The target is D-erythro-7,8-dihydroneopterin triphosphate epimerase from Marinilabiliaceae.

Target sequence: MGTLKIKNLLVRSNVGFEPHIRDYQQDLLVTISICYNSLLEEGSDDPKDAIDLNLMVKEIMGRAESGHFNLIEAFTRMILDTVLEEGRVDRAEVEVKKVKSIQFSGELSFSLSGTNG

Starting minibinder sequence: SSDEEDALIAEVAEIAEDKNMEELLELIRAYRRAGNDDERAQLLQQLIFLASNADDDDDEELEQAAELLLEIYQEVRRRIDERERERERERQ

All structures and binding outcomes here are computed predictions, not measurements.

## Design 1

The change is N53F/Y73T, and the binder's predicted hold on the target is much looser than at the start. Binder N53 hydrogen-bonds to the backbone of target K7, while binder Y73 rests on target L10 and hydrogen-bonds to target D27. Phenylalanine has no polar group and threonine is short, so both bonds are probably lost, although the variant cannot be placed reliably. The starting design stays.

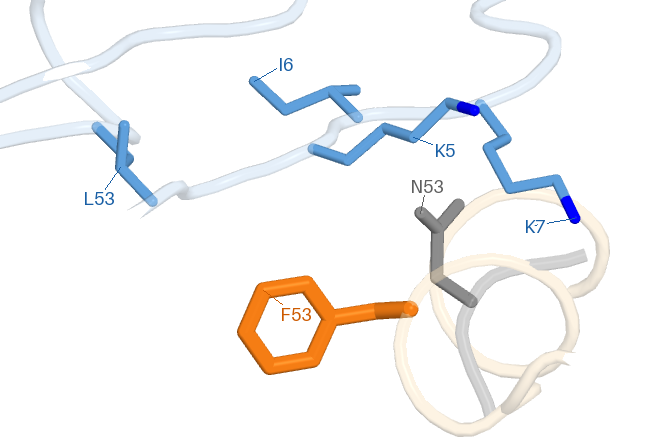
N53F beside target K5, I6, K7 and L53, with the old side chain gray, the new one orange and target residues blue. In every panel, a dashed line is a polar contact in that particular model; the text goes by what most predictions agree on, which may be fewer bonds.

## Design 2

The sequence containing S52D/R77E is predicted to bind far more loosely than the starting design. Binder S52 hydrogen-bonds to target N8, and binder R77 lies against target R12 despite their shared positive charge. Acids might seem suited to nearby target K7 and R12, yet no dependable complex emerges, suggesting that charge matching alone is a poor guide here.

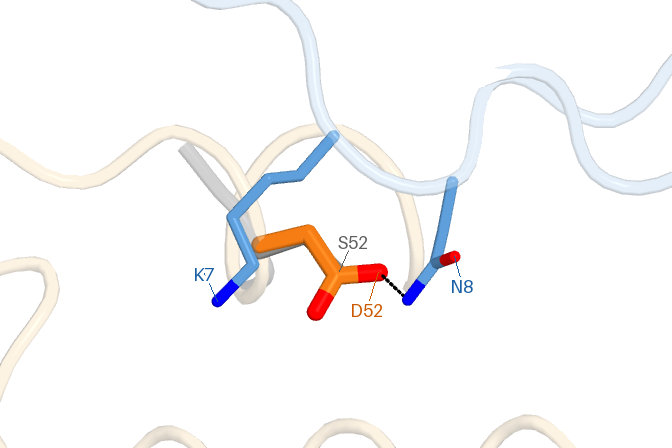
S52D with target K7 and N8.

## Design 3

The predicted binding outcome for S52Y/D57N/Y73K/Q74F, against the starting design, is a large loss. The swaps remove the side chains that hydrogen-bond to target N8, D27 and the K100 backbone, along with the acid that pairs with target K7. The binding geometry becomes uncertain, and no single swap can be blamed.

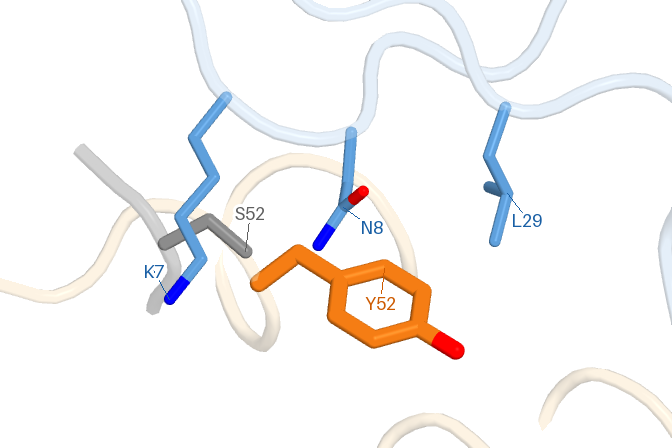
S52Y with target K7, N8 and L29.

## Design 4

A66F/Q74V is flagged as a predicted affinity gain over the start. Binder A66, on helix 4, has no lasting contact, whereas F66 reaches target N8 and L29. Binder V74 only grazes target V99, giving up the glutamine's hydrogen bond to the target K100 backbone. The new aromatic packing may outweigh that loss, though the swaps are not tested separately. This becomes the best design so far.

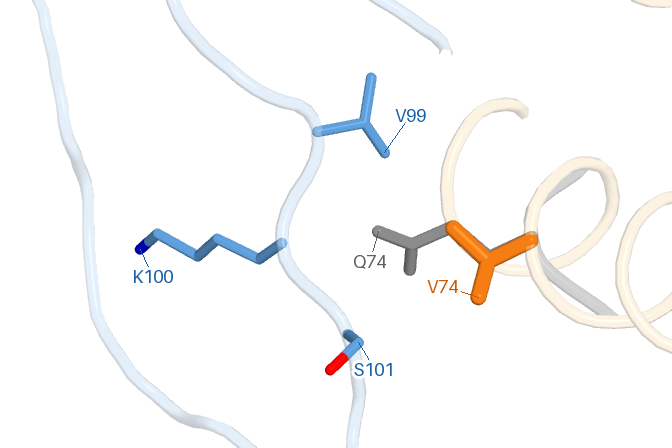
Q74V with target V99, K100 and S101.

## Design 5

With I48L/D57S/R78Y/R85H, the modelled hold is looser than that of the best design so far. Binder S57 loses the salt bridge to target K7, which binder D58 takes over. Binder L48 and S52 both lose some contact with target N8, which may contribute to the decline. Binder H85 still meets target Y24, and binder Y78 stays out of contact. The swaps are dropped.

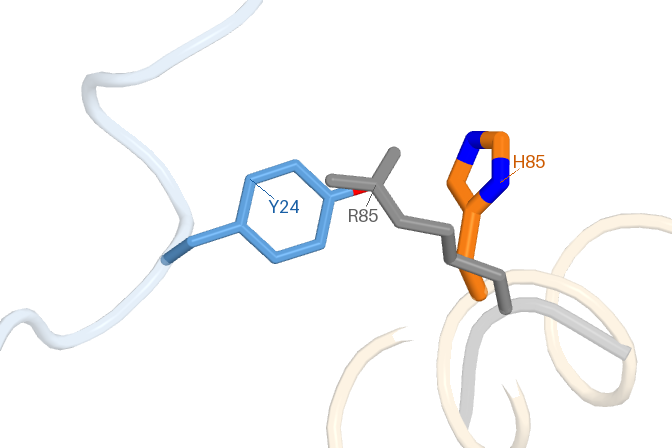
R85H with target Y24.

## Design 6

The sequence containing Q45R/L50V/D56P/E61D is predicted to bind more tightly than design 4. Binder R45, on helix 3, keeps the glutamine's packing and backbone hydrogen bond at target L10, and its positive charge adds a salt bridge to target E65. In the binder's loop, P56 now brushes target K7, while binder V50 and D61 make no persistent contact. The credit cannot be divided, and all four swaps carry forward.

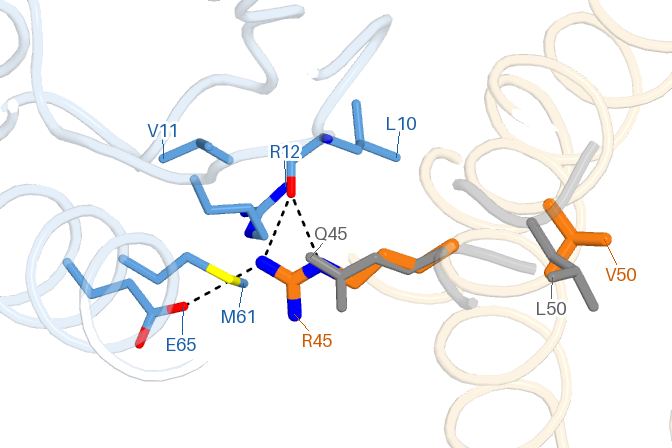
Q45R/L50V with target L10, V11, R12, M61 and E65.

## Design 7

The computed outcome for F66M/L70H, relative to design 6, is a large loss. Binder F66 covers target N8 and L29, and binder L70 sits against target V99. Flexible methionine and more polar histidine may fit this largely nonpolar patch less well, but there is no trustworthy arrangement to inspect. Neither swap is kept.

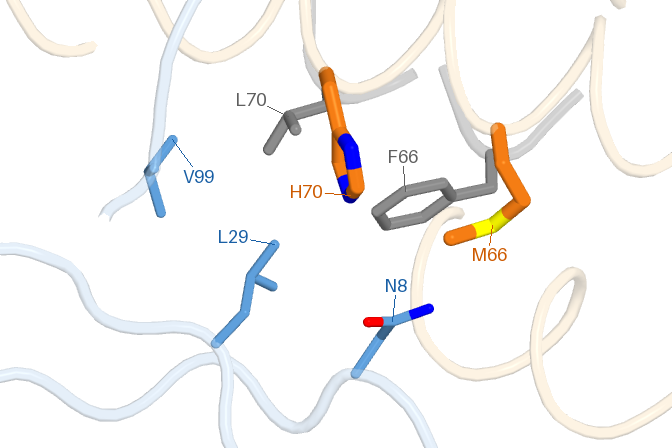
F66M/L70H with target N8, L29 and V99.

## Design 8

D3G/R45Q/E71A/R78E is flagged as leaving predicted affinity about unchanged from design 6. Binder Q45 still lies on target L10 but lacks the backbone hydrogen bond there and the salt bridge to target E65. The other swapped positions do not engage the target. Those polar bonds therefore appear dispensable, unless the accompanying swaps compensate. Design 6 remains the best design so far.

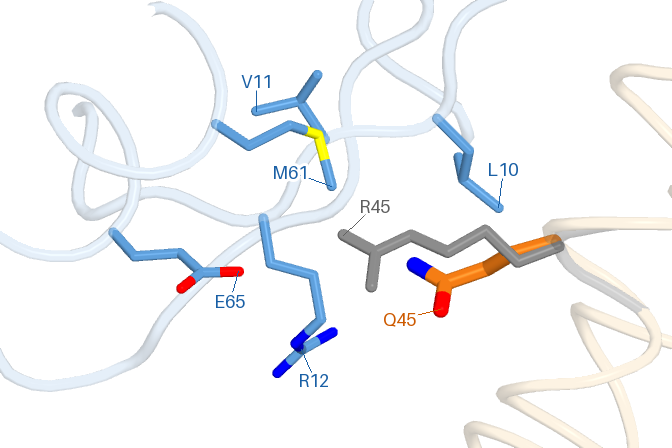
R45Q with target L10, V11, R12, M61 and E65.

## Design 9

The change is E4V/Q42E, and the predicted hold is tighter than that of design 6. Neither binder position, on helices 1 and 3 respectively, touches the target consistently before or after. Elsewhere, binder R45 settles against target M61 and gives up its polar bonds to target L10 and E65. The effect may be indirect, since contacts at the swapped positions do not explain it. This becomes the best design so far.

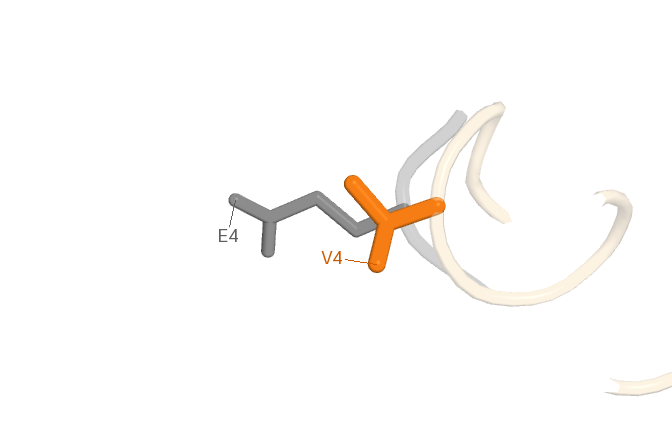
E4V, with no target residue near enough to draw.

## Design 10

The sequence containing R45L/V74P is expected to bind far more loosely than design 9. Binder R45 spans target L10 and M61, and binder V74 by now rests on target Q103. Leucine has less reach than arginine, and proline may distort helix 4. Either could matter, but the variant finds no convincing position on the target and is discarded.

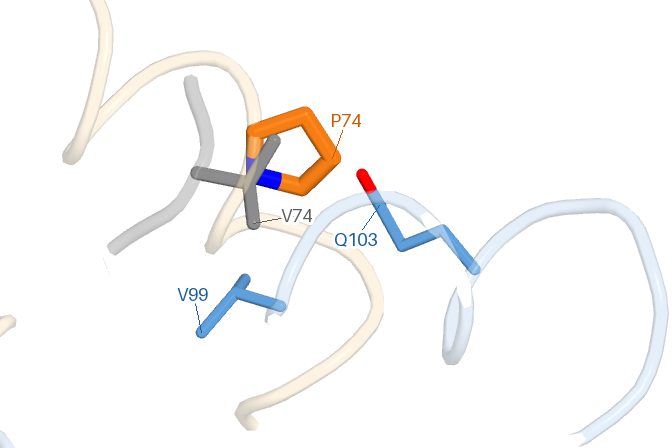
V74P laid onto the earlier design's pose, with target V99 and Q103.

## Design 11

For V74E/R77L, the predicted outcome against the best design so far is a large loss. Binder E74 meets target V99 and K100 instead of Q103. Binder L77 loses target R12 and only skims target D27, while binder R45 leaves target M61. The new contacts apparently fail to replace the lost packing, and design 9 stays.

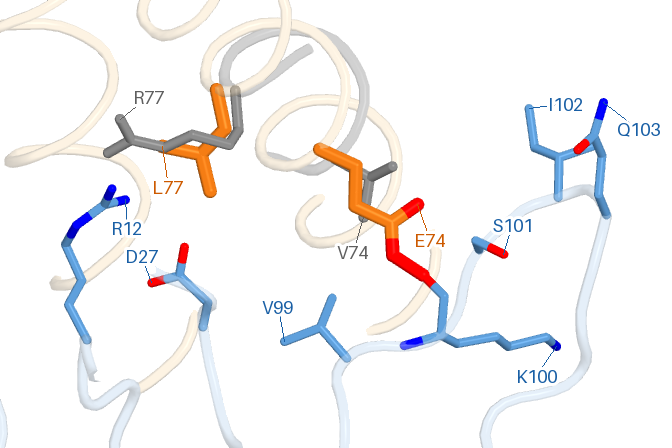
V74E/R77L with target R12, D27 and V99 through Q103.

## Design 12

R45M/N53S/F66Y/D81R is flagged for a large predicted affinity loss relative to design 9. Binder S53 may be too short to bond to the target K7 backbone, and binder Y66 adds a hydroxyl to the ring that meets target N8 and L29. Binder R81 could repel target R12, and binder M45 replaces the arginine lying on target L10 and M61. Without a reliable complex, the cause remains open. The swaps are set aside.

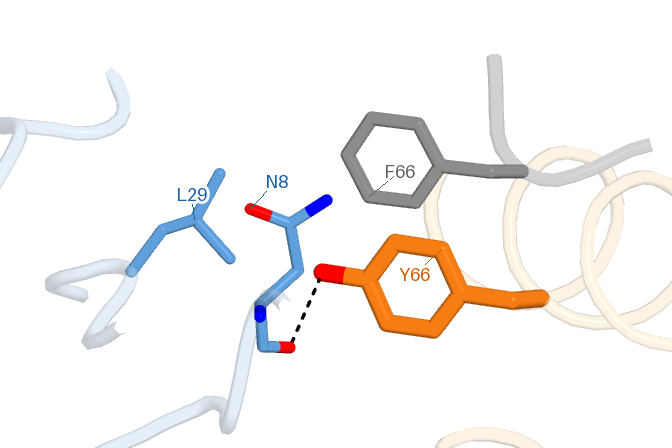
F66Y with target N8 and L29.

## Design 13

With E63S/R77N, the modelled hold is much looser than that of the best design so far. Binder N77 hydrogen-bonds to target D27 instead of lying along target R12. The binder shifts, and its R45 loses target M61. Since binder position 63 has no stable contact either way, R77N is the likelier cause, though it is not isolated. Neither swap is kept.

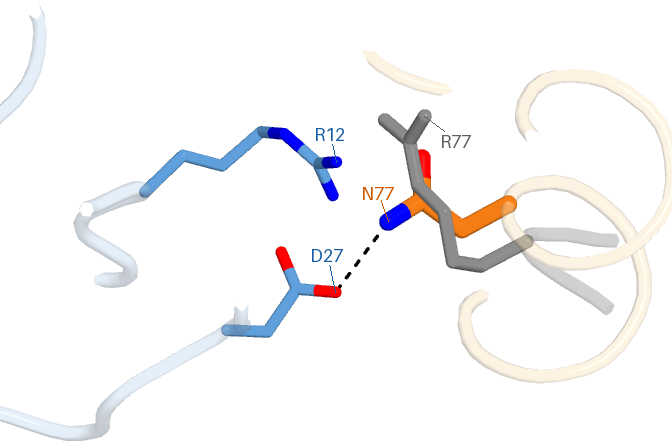
R77N with target R12 and D27.

## Design 14

The sequence containing F49L/D81E is predicted to bind about as tightly as design 9. The smaller binder L49 keeps target L9 but loses target I6. Binder E81 turns a glancing contact with target R12 into a salt bridge, but approaches the like charge of target D27. These effects may cancel, and design 9 is retained.

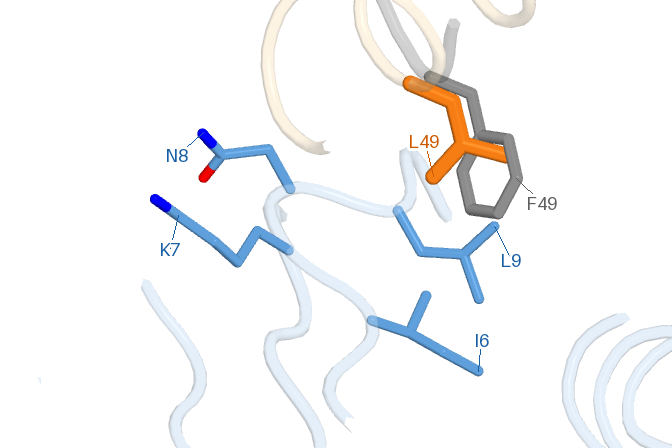
F49L with target I6, K7, N8 and L9.

## Design 15

The computed outcome for N53D/D58N/E63N/E71R, compared with design 9, is a large loss. Unlike asparagine, binder D53 cannot donate a side-chain hydrogen bond to the target K7 backbone, and neutral binder N58 cannot form a salt bridge with that lysine. This may matter more than replacing binder E63, which is out of contact, or E71, which grazes target Q103. The variant's placement is unresolved, and it is dropped.

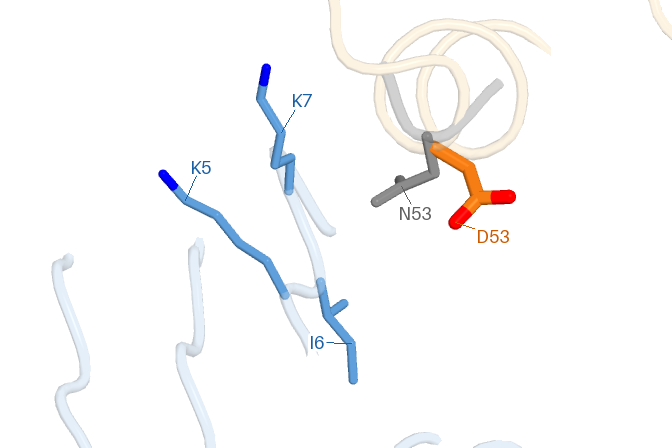
N53D laid onto the earlier design's pose, with target K5, I6 and K7.

## Design 16

L70R/R77Q is flagged for a large drop in predicted affinity from the best design so far. Binder R70 scarcely reaches target V99, where leucine fits closely, while binder Q77 still contacts target R12. A charged side chain probably suits the nonpolar valine poorly, though R77Q may also contribute. Design 9 stays.

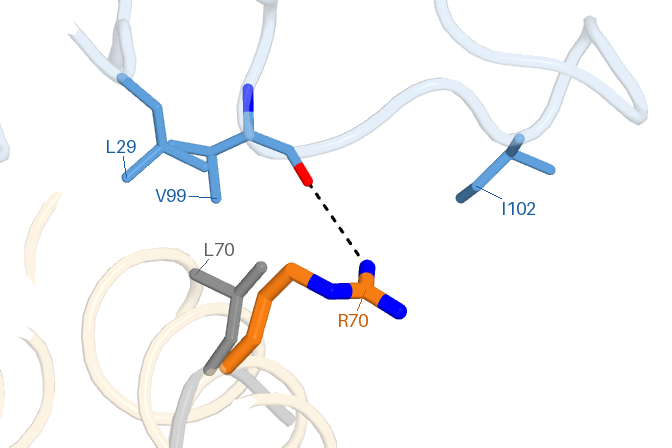
L70R with target L29, V99 and I102.

## Design 17

The change is R45A/E63Y, and the predicted hold is much looser than that of design 9. Binder A45 keeps target L10 but no longer reaches target M61, and binder Y63 forms no regular contact. Since glutamine is tolerated in design 8, lost side-chain length seems a likelier cause than lost charge, although E63Y cannot be excluded. The swaps are dropped.

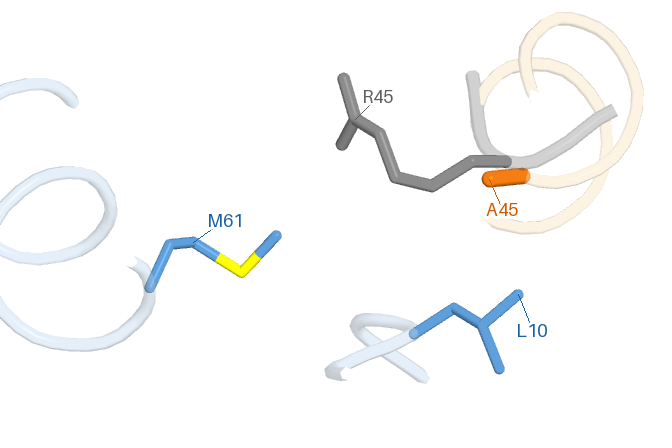
R45A with target L10 and M61.

## What the predictions favor

Design 9 is the best overall and is predicted to bind far better than the start. It carries E4V/Q42E/Q45R/L50V/D56P/E61D/A66F/Q74V.

Final sequence: SSDVEDALIAEVAEIAEDKNMEELLELIRAYRRAGNDDERAELLRQLIFVASNADPDDDEDLEQAFELLLEIYVEVRRRIDERERERERERQ

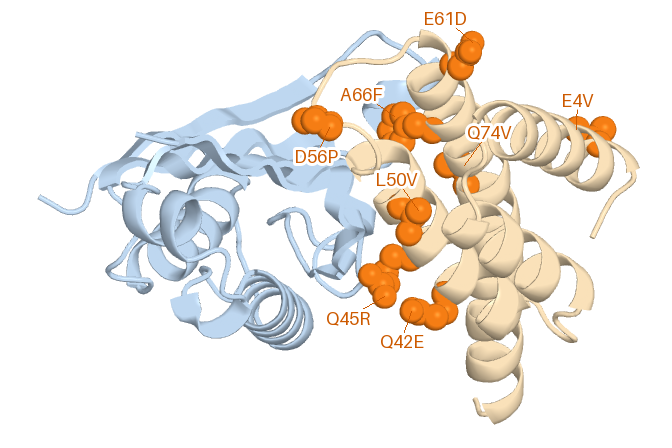
The final complex, with the target pale blue, the binder pale orange and side chains that differ from the start as orange spheres.

The predictions favor a binder that lays helices 3 and 4 across the target's strands, with nonpolar side chains covering nonpolar ones. Binder F66 meets target N8 and L29, binder L70 meets target V99, and binder F49 meets target I6 and L9, with leucine apparently tolerated there. Binder V74 adds packing against target Q103.

The favored polar groups are binder S52 for target N8, binder N53 for the target K7 backbone, and a loop acid, here binder D58, for that lysine's charge. Binder Y73 both covers target L10 and bonds to target D27. Long side chains are favored at binder position 45, over target L10 and M61, and at binder position 77, where arginine lies against target R12 despite the like charge.

Every design replacing binder S52, N53, F66, L70, Y73 or R77 fares far worse, though always with other swaps present. With that caveat, the predictions argue against replacing R77 merely to relieve charge repulsion, removing these hydrogen bonds, making binder position 70 polar, trimming binder position 45 to alanine, or putting proline within helix 4.